Engineer: The target is a DUF7793 domain-containing protein from Flavobacterium: MIMIENDNYKLWIDNGLLFSVFKKPTNMTLEDAKSAIELRHSISNNQRQYWCMDLRNLKDTSDEAKKYIDENGEEFLHACAMIVNSHLMKFMVKGFNRMKNRKIPIEIFSSETDAVNWLNKMKERKD

The starting binder is a nanobody, numbered sequentially: QVQLQESGGGLVQPGGSLRLSCAASGFTFRNYYMSWVRQAPGEGREWVSGITASGDSTDYADSVKGRFTIARDNVKNTLYLLMDSLKSDDTAVYYCAKTIRIRRDVPSIKYLSWGQGTQVTVSS

Predicted structure:
């Protein structure tokens, strides 16, 4: 299994989907955002991915990190499904995406199963 | 810009010791798996050792196990290679590398950035 990992963050490819989780409660700084994006680009190997992003351990993201992610975070992606645990966190993520033009489909879910099902439907639409 | 600057190389007799250092800047050192790689004259690159982002796990090529020790200082953003019991076969340019360790049945290393290298010569 292809997997990349540091202390805070884990990425892997399974059944044609890219997965990521925060391994522990995390307050994301600008430097953490830069590293996470570089790791995701590296595992993508110049191929666009259907990304299942588990944000349930993400406690906070600095304004600088949000700006960096908005400007640099959509490369090598077909679509992104975000998994969140909190209505408040869900509003924060949704507000961020609504305030910026999106280049790819992004949807928010409360379960991994629903996120994966949506990503698989996005893959099948090419047919 | 990523910068990796190796130092500590030199001429040493067989059985001797050296400590290599690699000063890192331009990236968040503590977030990356780091490696030492060497290249002997006329040879390809040989991965020597690697260390996890936290420093809690280390990996070594069979040719250097028990003689070399990799370490890192995440406060000083410095990677180290302690080389003991040096042999003539250890003569090479040693490179510090910003790397990703890909975990699978047979582990592999993806190289993101390299230093310019430091020469180690083991000769009587």
């Amino acid at each position: 299994m292809i997997m990349i990992e540091n202390d805070n963050y884990k990425l892997w490819i399974d059944n044609g989907l890219l997965f990521s989780v925060f391994k522990k409660p995390t307050n994301m700084t600008l430097e953490d955002a830069k590293s996470a994006i570089e790791l995701r680009h590296s595992i993508s190997n110049n191929q666009r991915q259907y990304w299942c992003m588990d944000l349930r351990n993400l406690k906070d993201t600095s304004d600088e990190a949000k700006k960096y992610i908005d400007e640099n975070g959509e490369e090598f992606l077909h679509a992104c499904a975000m998994i969140v645990n909190s209505h408040l966190m869900k509003f924060m993520v949704k507000g961020f995406n609504r305030m910026k033009n999106r280049k790819i489909p992004i949807e928010i879910f409360s379960s991994e199963t629903d996120a994966v099902n949506w990503l698989n439907k996005m893959k099948e639409r090419k047919d | 810009q990523v910068q990796l600057q190796e130092s500590g190389g030199g001429l040493v007799q067989p059985g001797g010791s050296l400590r290599l250092s690699c000063a890192a800047s331009g990236f968040t050192f503590r977030n990356y798996y780091m490696s030492w790689v060497r290249q002997a004259p006329g040879e390809g690159r040989e991965w020597v050792s690697g260390i996890t982002a936290s420093g809690d796990s280390t990996d070594y090529a069979d040719s250097v196990k028990g003689r070399f020790t990799i370490a890192r200082d995440n406060v000083k953003n410095t990677l180290y290679l302690l080389m003991d019991s040096l042999k003539s076969d250890d003569t090479a340019v040693y490179y510090c590398a910003k790397t990703i360790r890909i975990r699978r049945d047979v582990p592999s290393i993806k190289y993101l950035s390299w230093g310019q290298g430091t020469q180690v010569t083991v000769s009587s």

All structures and binding effects here are predicted from modelled interfaces, not measured.

Do T28H and L112H make the binder bind better?

Analyst: No, it is predicted to bind worse. Binder Thr28 in CDR1 rests against target Glu31, while binder Leu112 in CDR3 grazes target Glu38 and Ser42. The mutant cannot be placed reliably, and neither histidine can be singled out. The starting design remains our template.

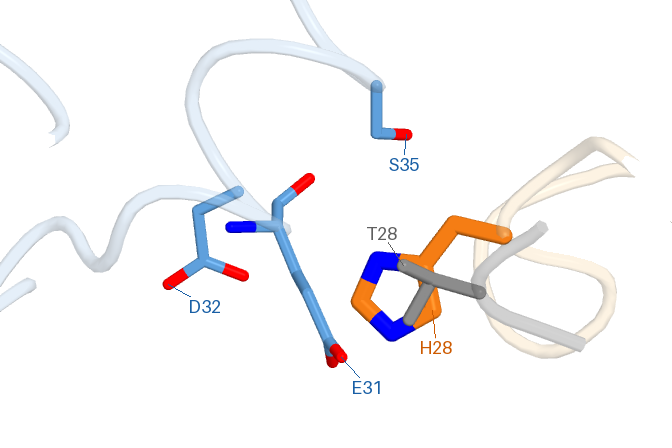
T28H near target Glu31, Asp32 and Ser35, with the old side chain gray, the new one orange and target residues blue. In every panel, a dashed line is a polar contact in that particular model; the discussion ignores those that don't recur across predictions.

Engineer: Predict the effect of R104L on complex formation.

Analyst: It is predicted to be disfavoured. Binder Arg104 in CDR3 only brushes target Met1, and the leucine mutant has no dependable pose. So faint a contact doesn't explain the loss.

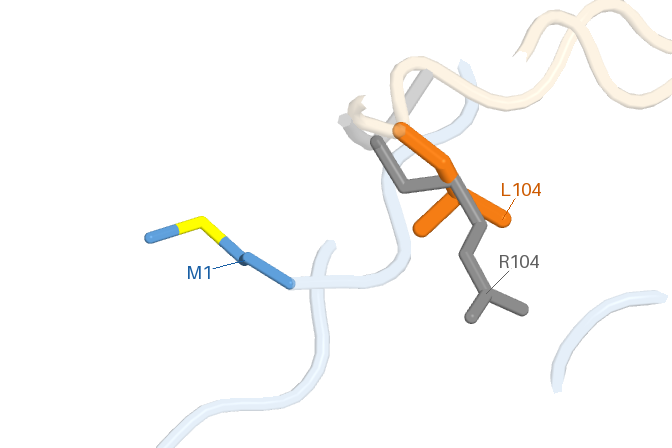
R104L beside target Met1.

Engineer: Is binding impaired by K110Q?

Analyst: Yes, predicted binding is impaired. Binder Lys110 in CDR3 hydrogen-bonds to the backbone of target Ser42. The shorter, neutral glutamine may offer nothing in that bond's place, but its position is too uncertain to tell.

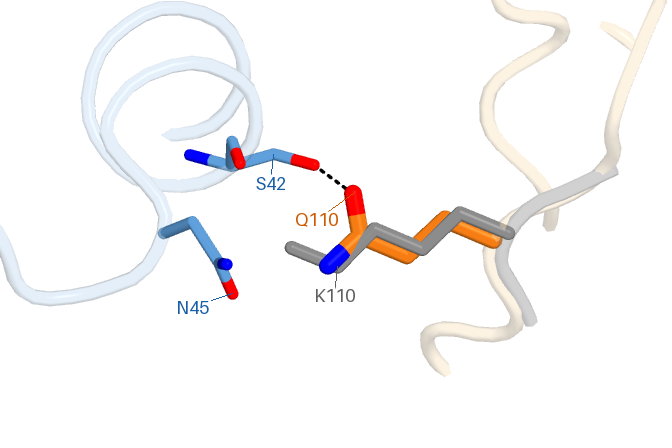
K110Q with target Ser42 and Asn45.

Engineer: Do R101K and R103Y improve binding?

Analyst: Yes, predicted binding goes up, and this becomes the template. In CDR3, Lys101 keeps arginine's light contact with target Met3 and also brushes target Ile4. Binder Tyr103, like the arginine before it, lies against Met3 and pairs backbone to backbone with that strand residue. These similar contacts don't reveal which edit helps.

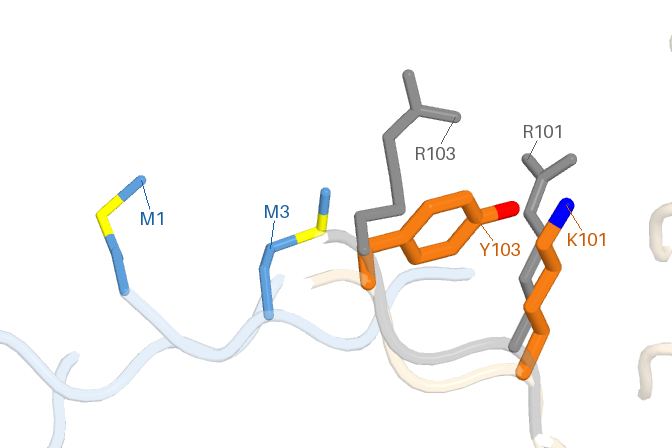
R103Y and R101K with target Met1 and Met3.

Engineer: What does T28A do to complex formation?

Analyst: It is predicted to be strongly favoured, so the template gains this edit. Binder Ala28 still sits against target Glu31, and binder Arg30 gains a salt bridge to target Asp32. The smaller side chain probably lets CDR1 settle better against this acidic stretch of helix.

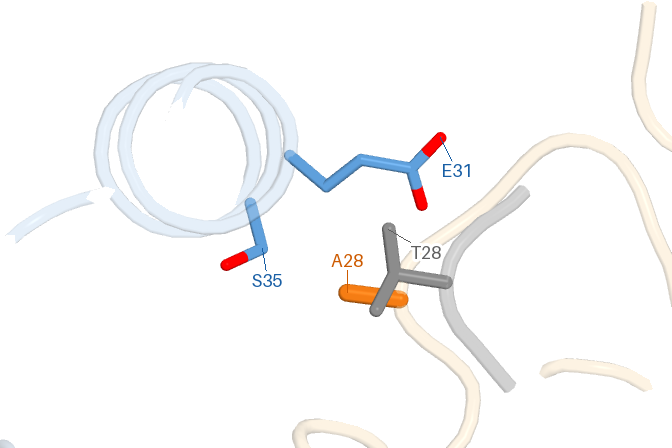
T28A with target Glu31 and Ser35.

Engineer: Is binding impaired by A28F with S54N?

Analyst: Yes, it is predicted to be severely impaired. Binder Phe28 still meets target Glu31, but the neighbouring salt bridge to target Asp32 disappears. In CDR2, Asn54 keeps serine's hydrogen bond to target Asp7 and adds packing there. Bulk at binder position 28 is a plausible cause, though the edits aren't separated.

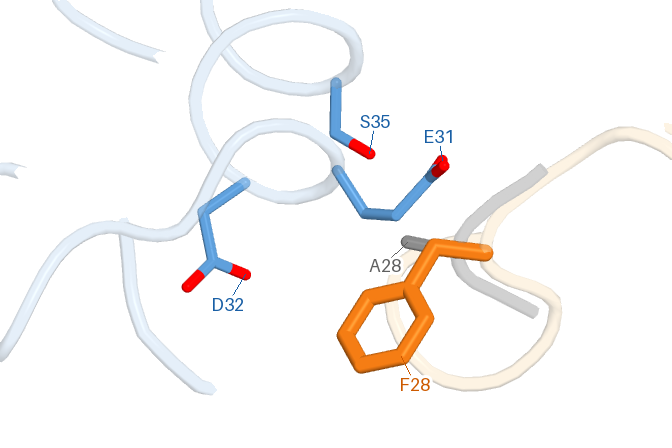
A28F with target Glu31, Asp32 and Ser35.

Engineer: Do A53S and R104G make it bind better?

Analyst: Yes, modelled binding rises, and both join the template. In CDR2, Ser53 still grazes target Asn6 and now also Asp7. Binder Gly104, like arginine, only skims target Met1 and Ile2. The gains lie nearby: binder Ile100 packs against target Ser42, binder Ile102 against target Ile2, and binder Asp105 pairs its backbone with target Met1. Glycine's flexibility may help CDR3 follow the target strand, although serine could contribute.

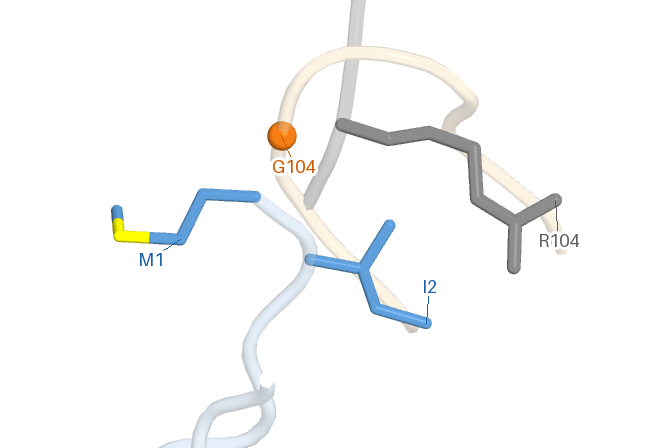
R104G with target Met1 and Ile2.

Engineer: Predict how Y32P and S54A affect complex formation.

Analyst: It is predicted to be strongly disfavoured. Binder Tyr32 in CDR1 lies against target Ser35 and Glu38, hydrogen-bonding to the latter; proline holds no stable contact. Binder Ala54, like serine in this template, just brushes target Asp7. Binder Lys110 gains packing against target Ser42, but binder Asn31 loses its bond to target Asn6, and the recently gained isoleucine contacts go. Losing the tyrosine is the likelier cause.

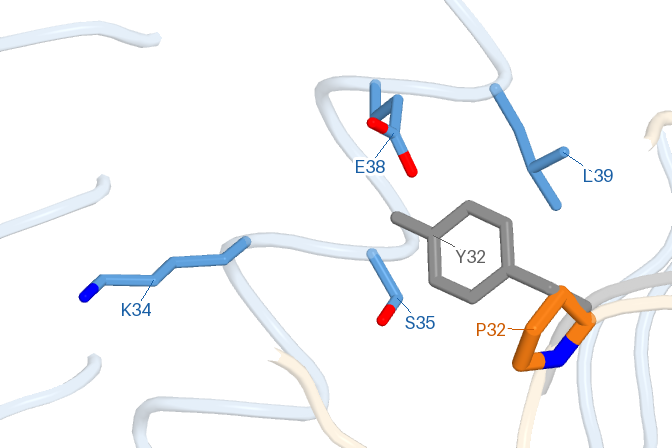
Y32P with target Lys34, Ser35, Glu38 and Leu39.

Engineer: Do N31T and S53Q impair binding?

Analyst: Yes, the predicted loss is large. Binder Asn31 in CDR1 hydrogen-bonds to target Asp32 and Ser35, packs against Ser35, and makes a backbone hydrogen bond to target Asn6. Threonine keeps only the Ser35 bond. Binder Gln53 presses closer to Asn6 than serine does, while binder Ile100 loses target Ser42. Threonine probably cannot replace the amide's bonding network, though glutamine may share the blame.

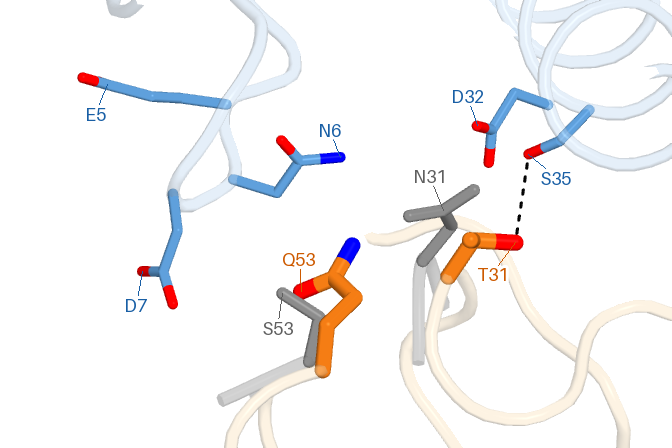
N31T and S53Q with target Asn6, Asp7, Asp32 and Ser35.

Engineer: Does Y103W with K110I improve binding?

Analyst: No, predicted binding stays about the same, so the template stands. Binder Trp103 keeps the backbone pairing and packing with target Met3. Binder Ile110 nestles against target Ser42, which lysine now only grazes, but binder Asp105 loses its backbone pairing with target Met1. Gain and loss may cancel.

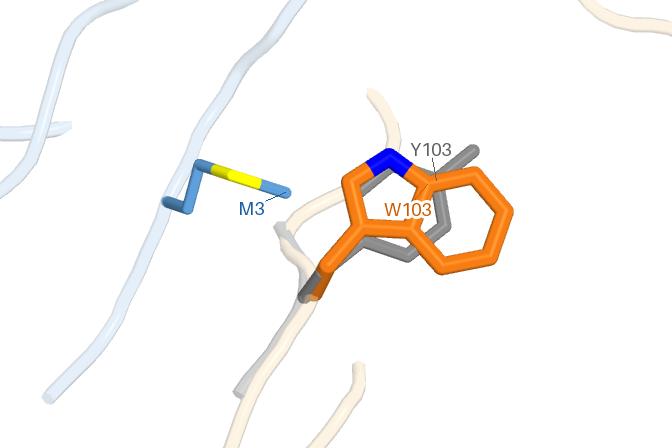
Y103W beside target Met3.

Engineer: How do I100E and K110D affect complex formation?

Analyst: It is predicted to be heavily disfavoured, and no reliable pose emerges. Binder Ile100 sits against target Ile4, Leu39 and Ser42, a largely hydrophobic patch where burying glutamate should be costly. Binder Lys110 has little contact to lose, but both new negative charges could repel target Glu38.

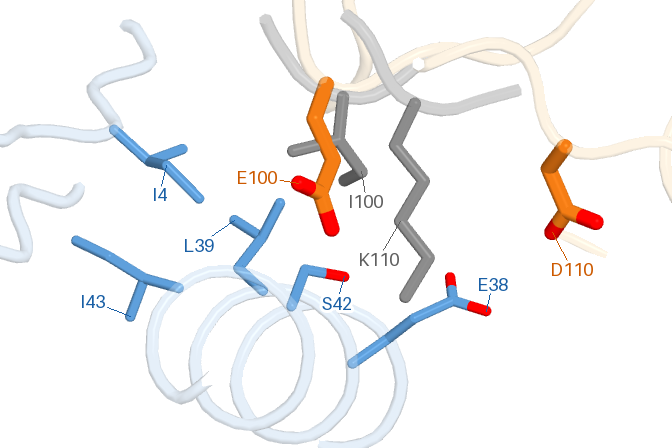
I100E and K110D laid onto the template's pose, with target Ile4, Glu38, Leu39 and Ser42.

Engineer: Is binding impaired by Y32V?

Analyst: Yes, predicted binding falls sharply. The mutant has no trustworthy placement, but this single edit isolates binder Tyr32. Valine presumably lacks the reach to cover target Ser35 and Glu38, and it has no hydroxyl to offer the glutamate.

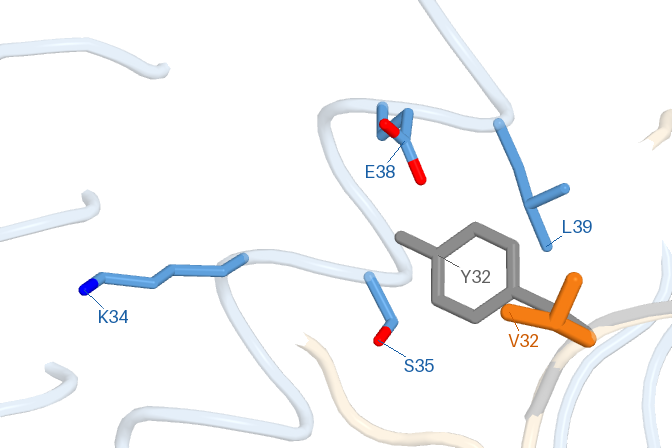
Y32V with target Lys34, Ser35, Glu38 and Leu39.

Engineer: Does G104F make it bind better?

Analyst: No, it is expected to bind worse. Binder Phe104 packs against target Ile2, which glycine merely skims, yet binder Asp105 loses its hydrogen bonds to target Met1 and binder Ile100 loses target Ser42. Together with the leucine result, this suggests that loop shape matters more here than hydrophobic bulk.

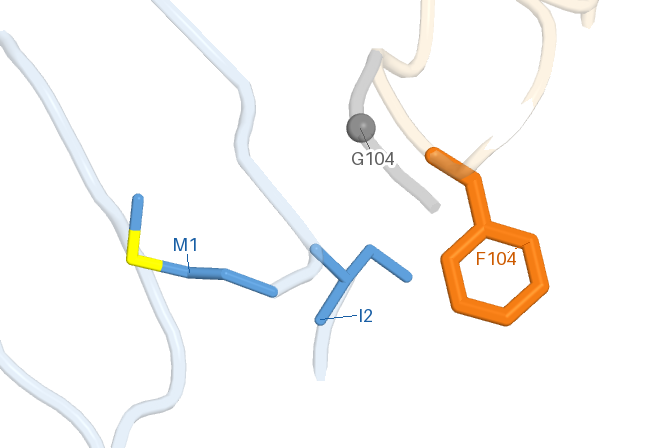
G104F with target Met1 and Ile2.

Engineer: Predict the effect of Y103V on complex formation.

Analyst: It is predicted to be essentially unaffected, and the template keeps tyrosine. Binder Val103 retains both the packing and the backbone hydrogen bond with target Met3. Main-chain pairing needs no aromatic ring, which may explain the tolerance.

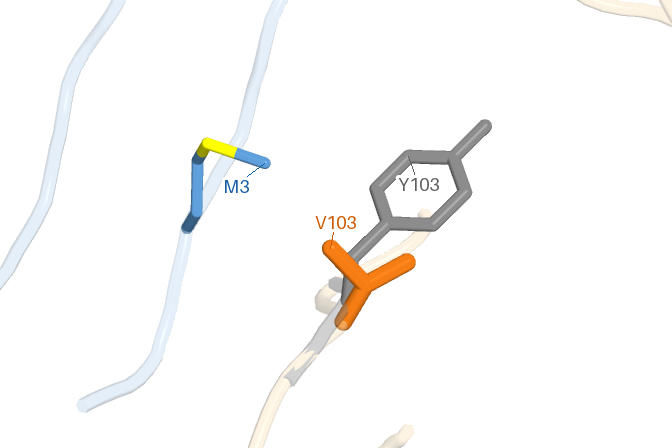
Y103V beside target Met3.

Engineer: Is binding impaired by F27N?

Analyst: Yes, modelled binding is impaired. In CDR1, Asn27 leans on target Glu31, which phenylalanine hardly reaches. However, binder Ala28, Ile100 and Ile102 lose their packing with target Glu31, Ser42 and Ile2, respectively. The phenylalanine may support the binder's loops from within.

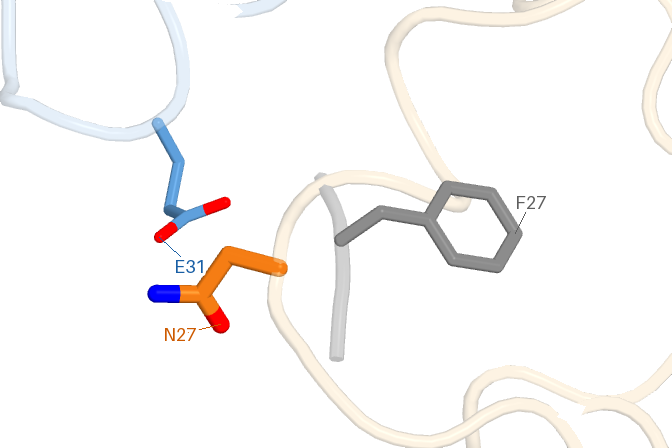
F27N beside target Glu31, with the old binder laid onto the new pose.

Engineer: Do Y32R and V106F improve binding?

Analyst: No, predicted binding is far worse, with no convincing pose. The binder gives up the tyrosine ring lying on target Ser35 and Glu38, whereas its Val106 in CDR3 only brushes target Ile2. Losing that ring could suffice, though phenylalanine's effect is unresolved.

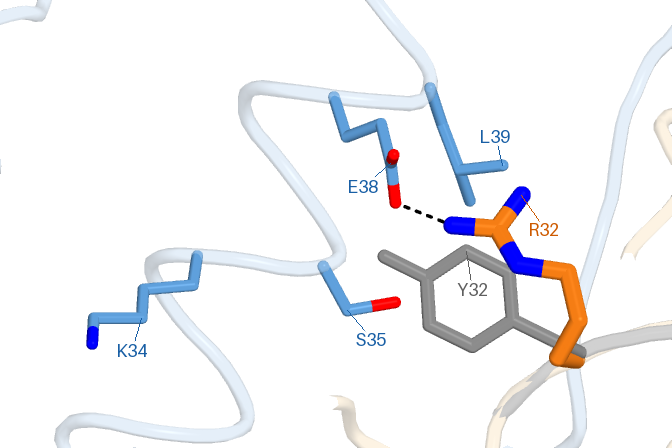
Y32R with target Lys34, Ser35, Glu38 and Leu39.

Engineer: What do Y32K and S53R do to complex formation?

Analyst: It is predicted to be strongly disfavoured, and the new contacts cannot be assigned. Binder Ser53 only grazes target Asn6 and Asp7, though arginine might crowd them. Lysine could in principle pair with target Glu38, but positive charge seems a poor substitute for binder Tyr32's ring and hydroxyl.

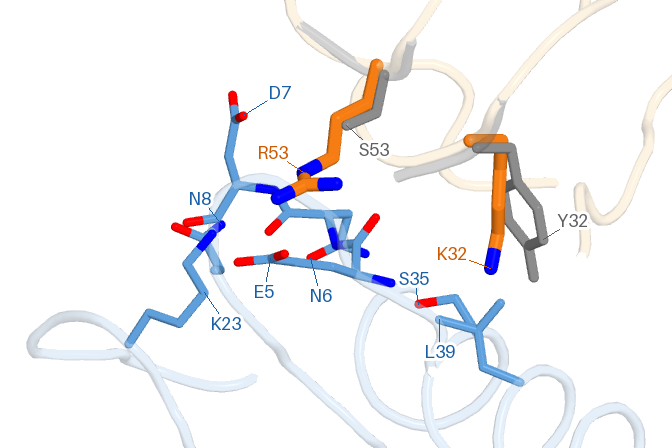
Y32K and S53R laid onto the template's pose, with target Asn6, Asp7, Ser35 and Leu39.

Engineer: Is binding impaired by L112R?

Analyst: No, it is predicted to be preserved. Binder Arg112 keeps leucine's packing against target Glu38 and adds a salt bridge, and binder Ile100 also reaches that glutamate. The cost of stripping water from the charges may offset these gains. The template keeps leucine.

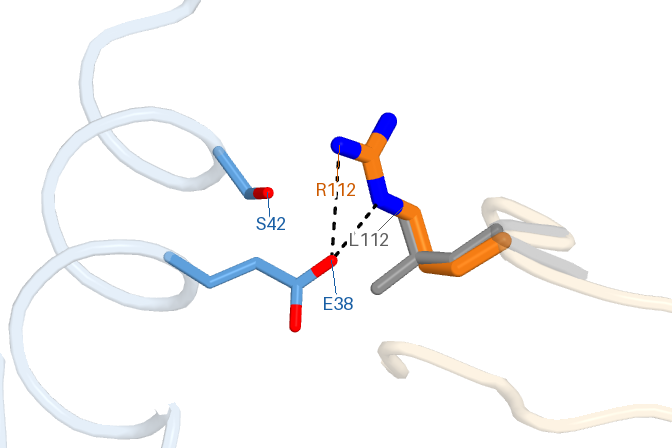
L112R with target Glu38 and Ser42.

Engineer: Which design comes out best overall?

Analyst: The template carrying T28A, A53S, R101K, R103Y and R104G, predicted to bind far better than the start, with a confidently modelled interface: QVQLQESGGGLVQPGGSLRLSCAASGFAFRNYYMSWVRQAPGEGREWVSGITSSGDSTDYADSVKGRFTIARDNVKNTLYLLMDSLKSDDTAVYYCAKTIKIYGDVPSIKYLSWGQGTQVTVSS

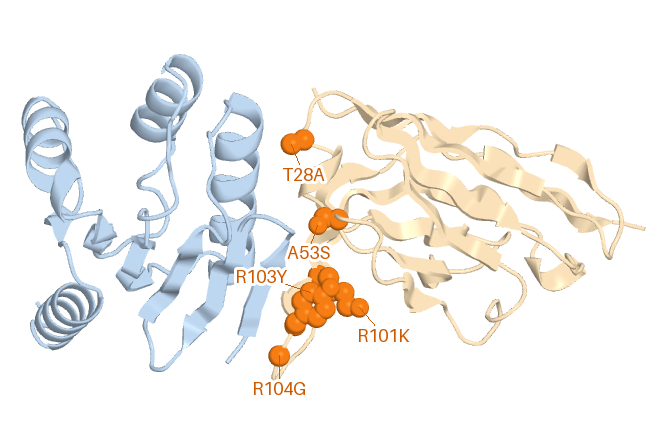
The final complex, with the target pale blue, the binder pale orange and side chains that differ from the start as orange spheres.

Engineer: What does this target want from a binder?

Analyst: Along the target helix, the predictions favour a binder with a small Ala28 against Glu31, the Asn31 amide bonding to Asp32 and Ser35, and the Tyr32 ring over Ser35 and Glu38. Binder Arg30 and Lys98 supply salt bridges to target Asp32 and Glu38, respectively.

In CDR3, they favour hydrophobic Ile100 and Ile102 covering target Ile2, Ile4 and Leu39, plus backbone pairing from binder positions 103 and 105 to target Met3 and Met1. Tyrosine, valine and apparently tryptophan all serve at 103, while glycine seems to suit 104.

In the binder, they argue against replacing Tyr32 or Phe27, large hydrophobic residues at 104 and glutamine at 110. Paired edits also caution against bulk at 28, threonine at 31 and acidic residues at 100 and 110. An added contact alone does not guarantee better predicted binding, especially if existing ones are lost.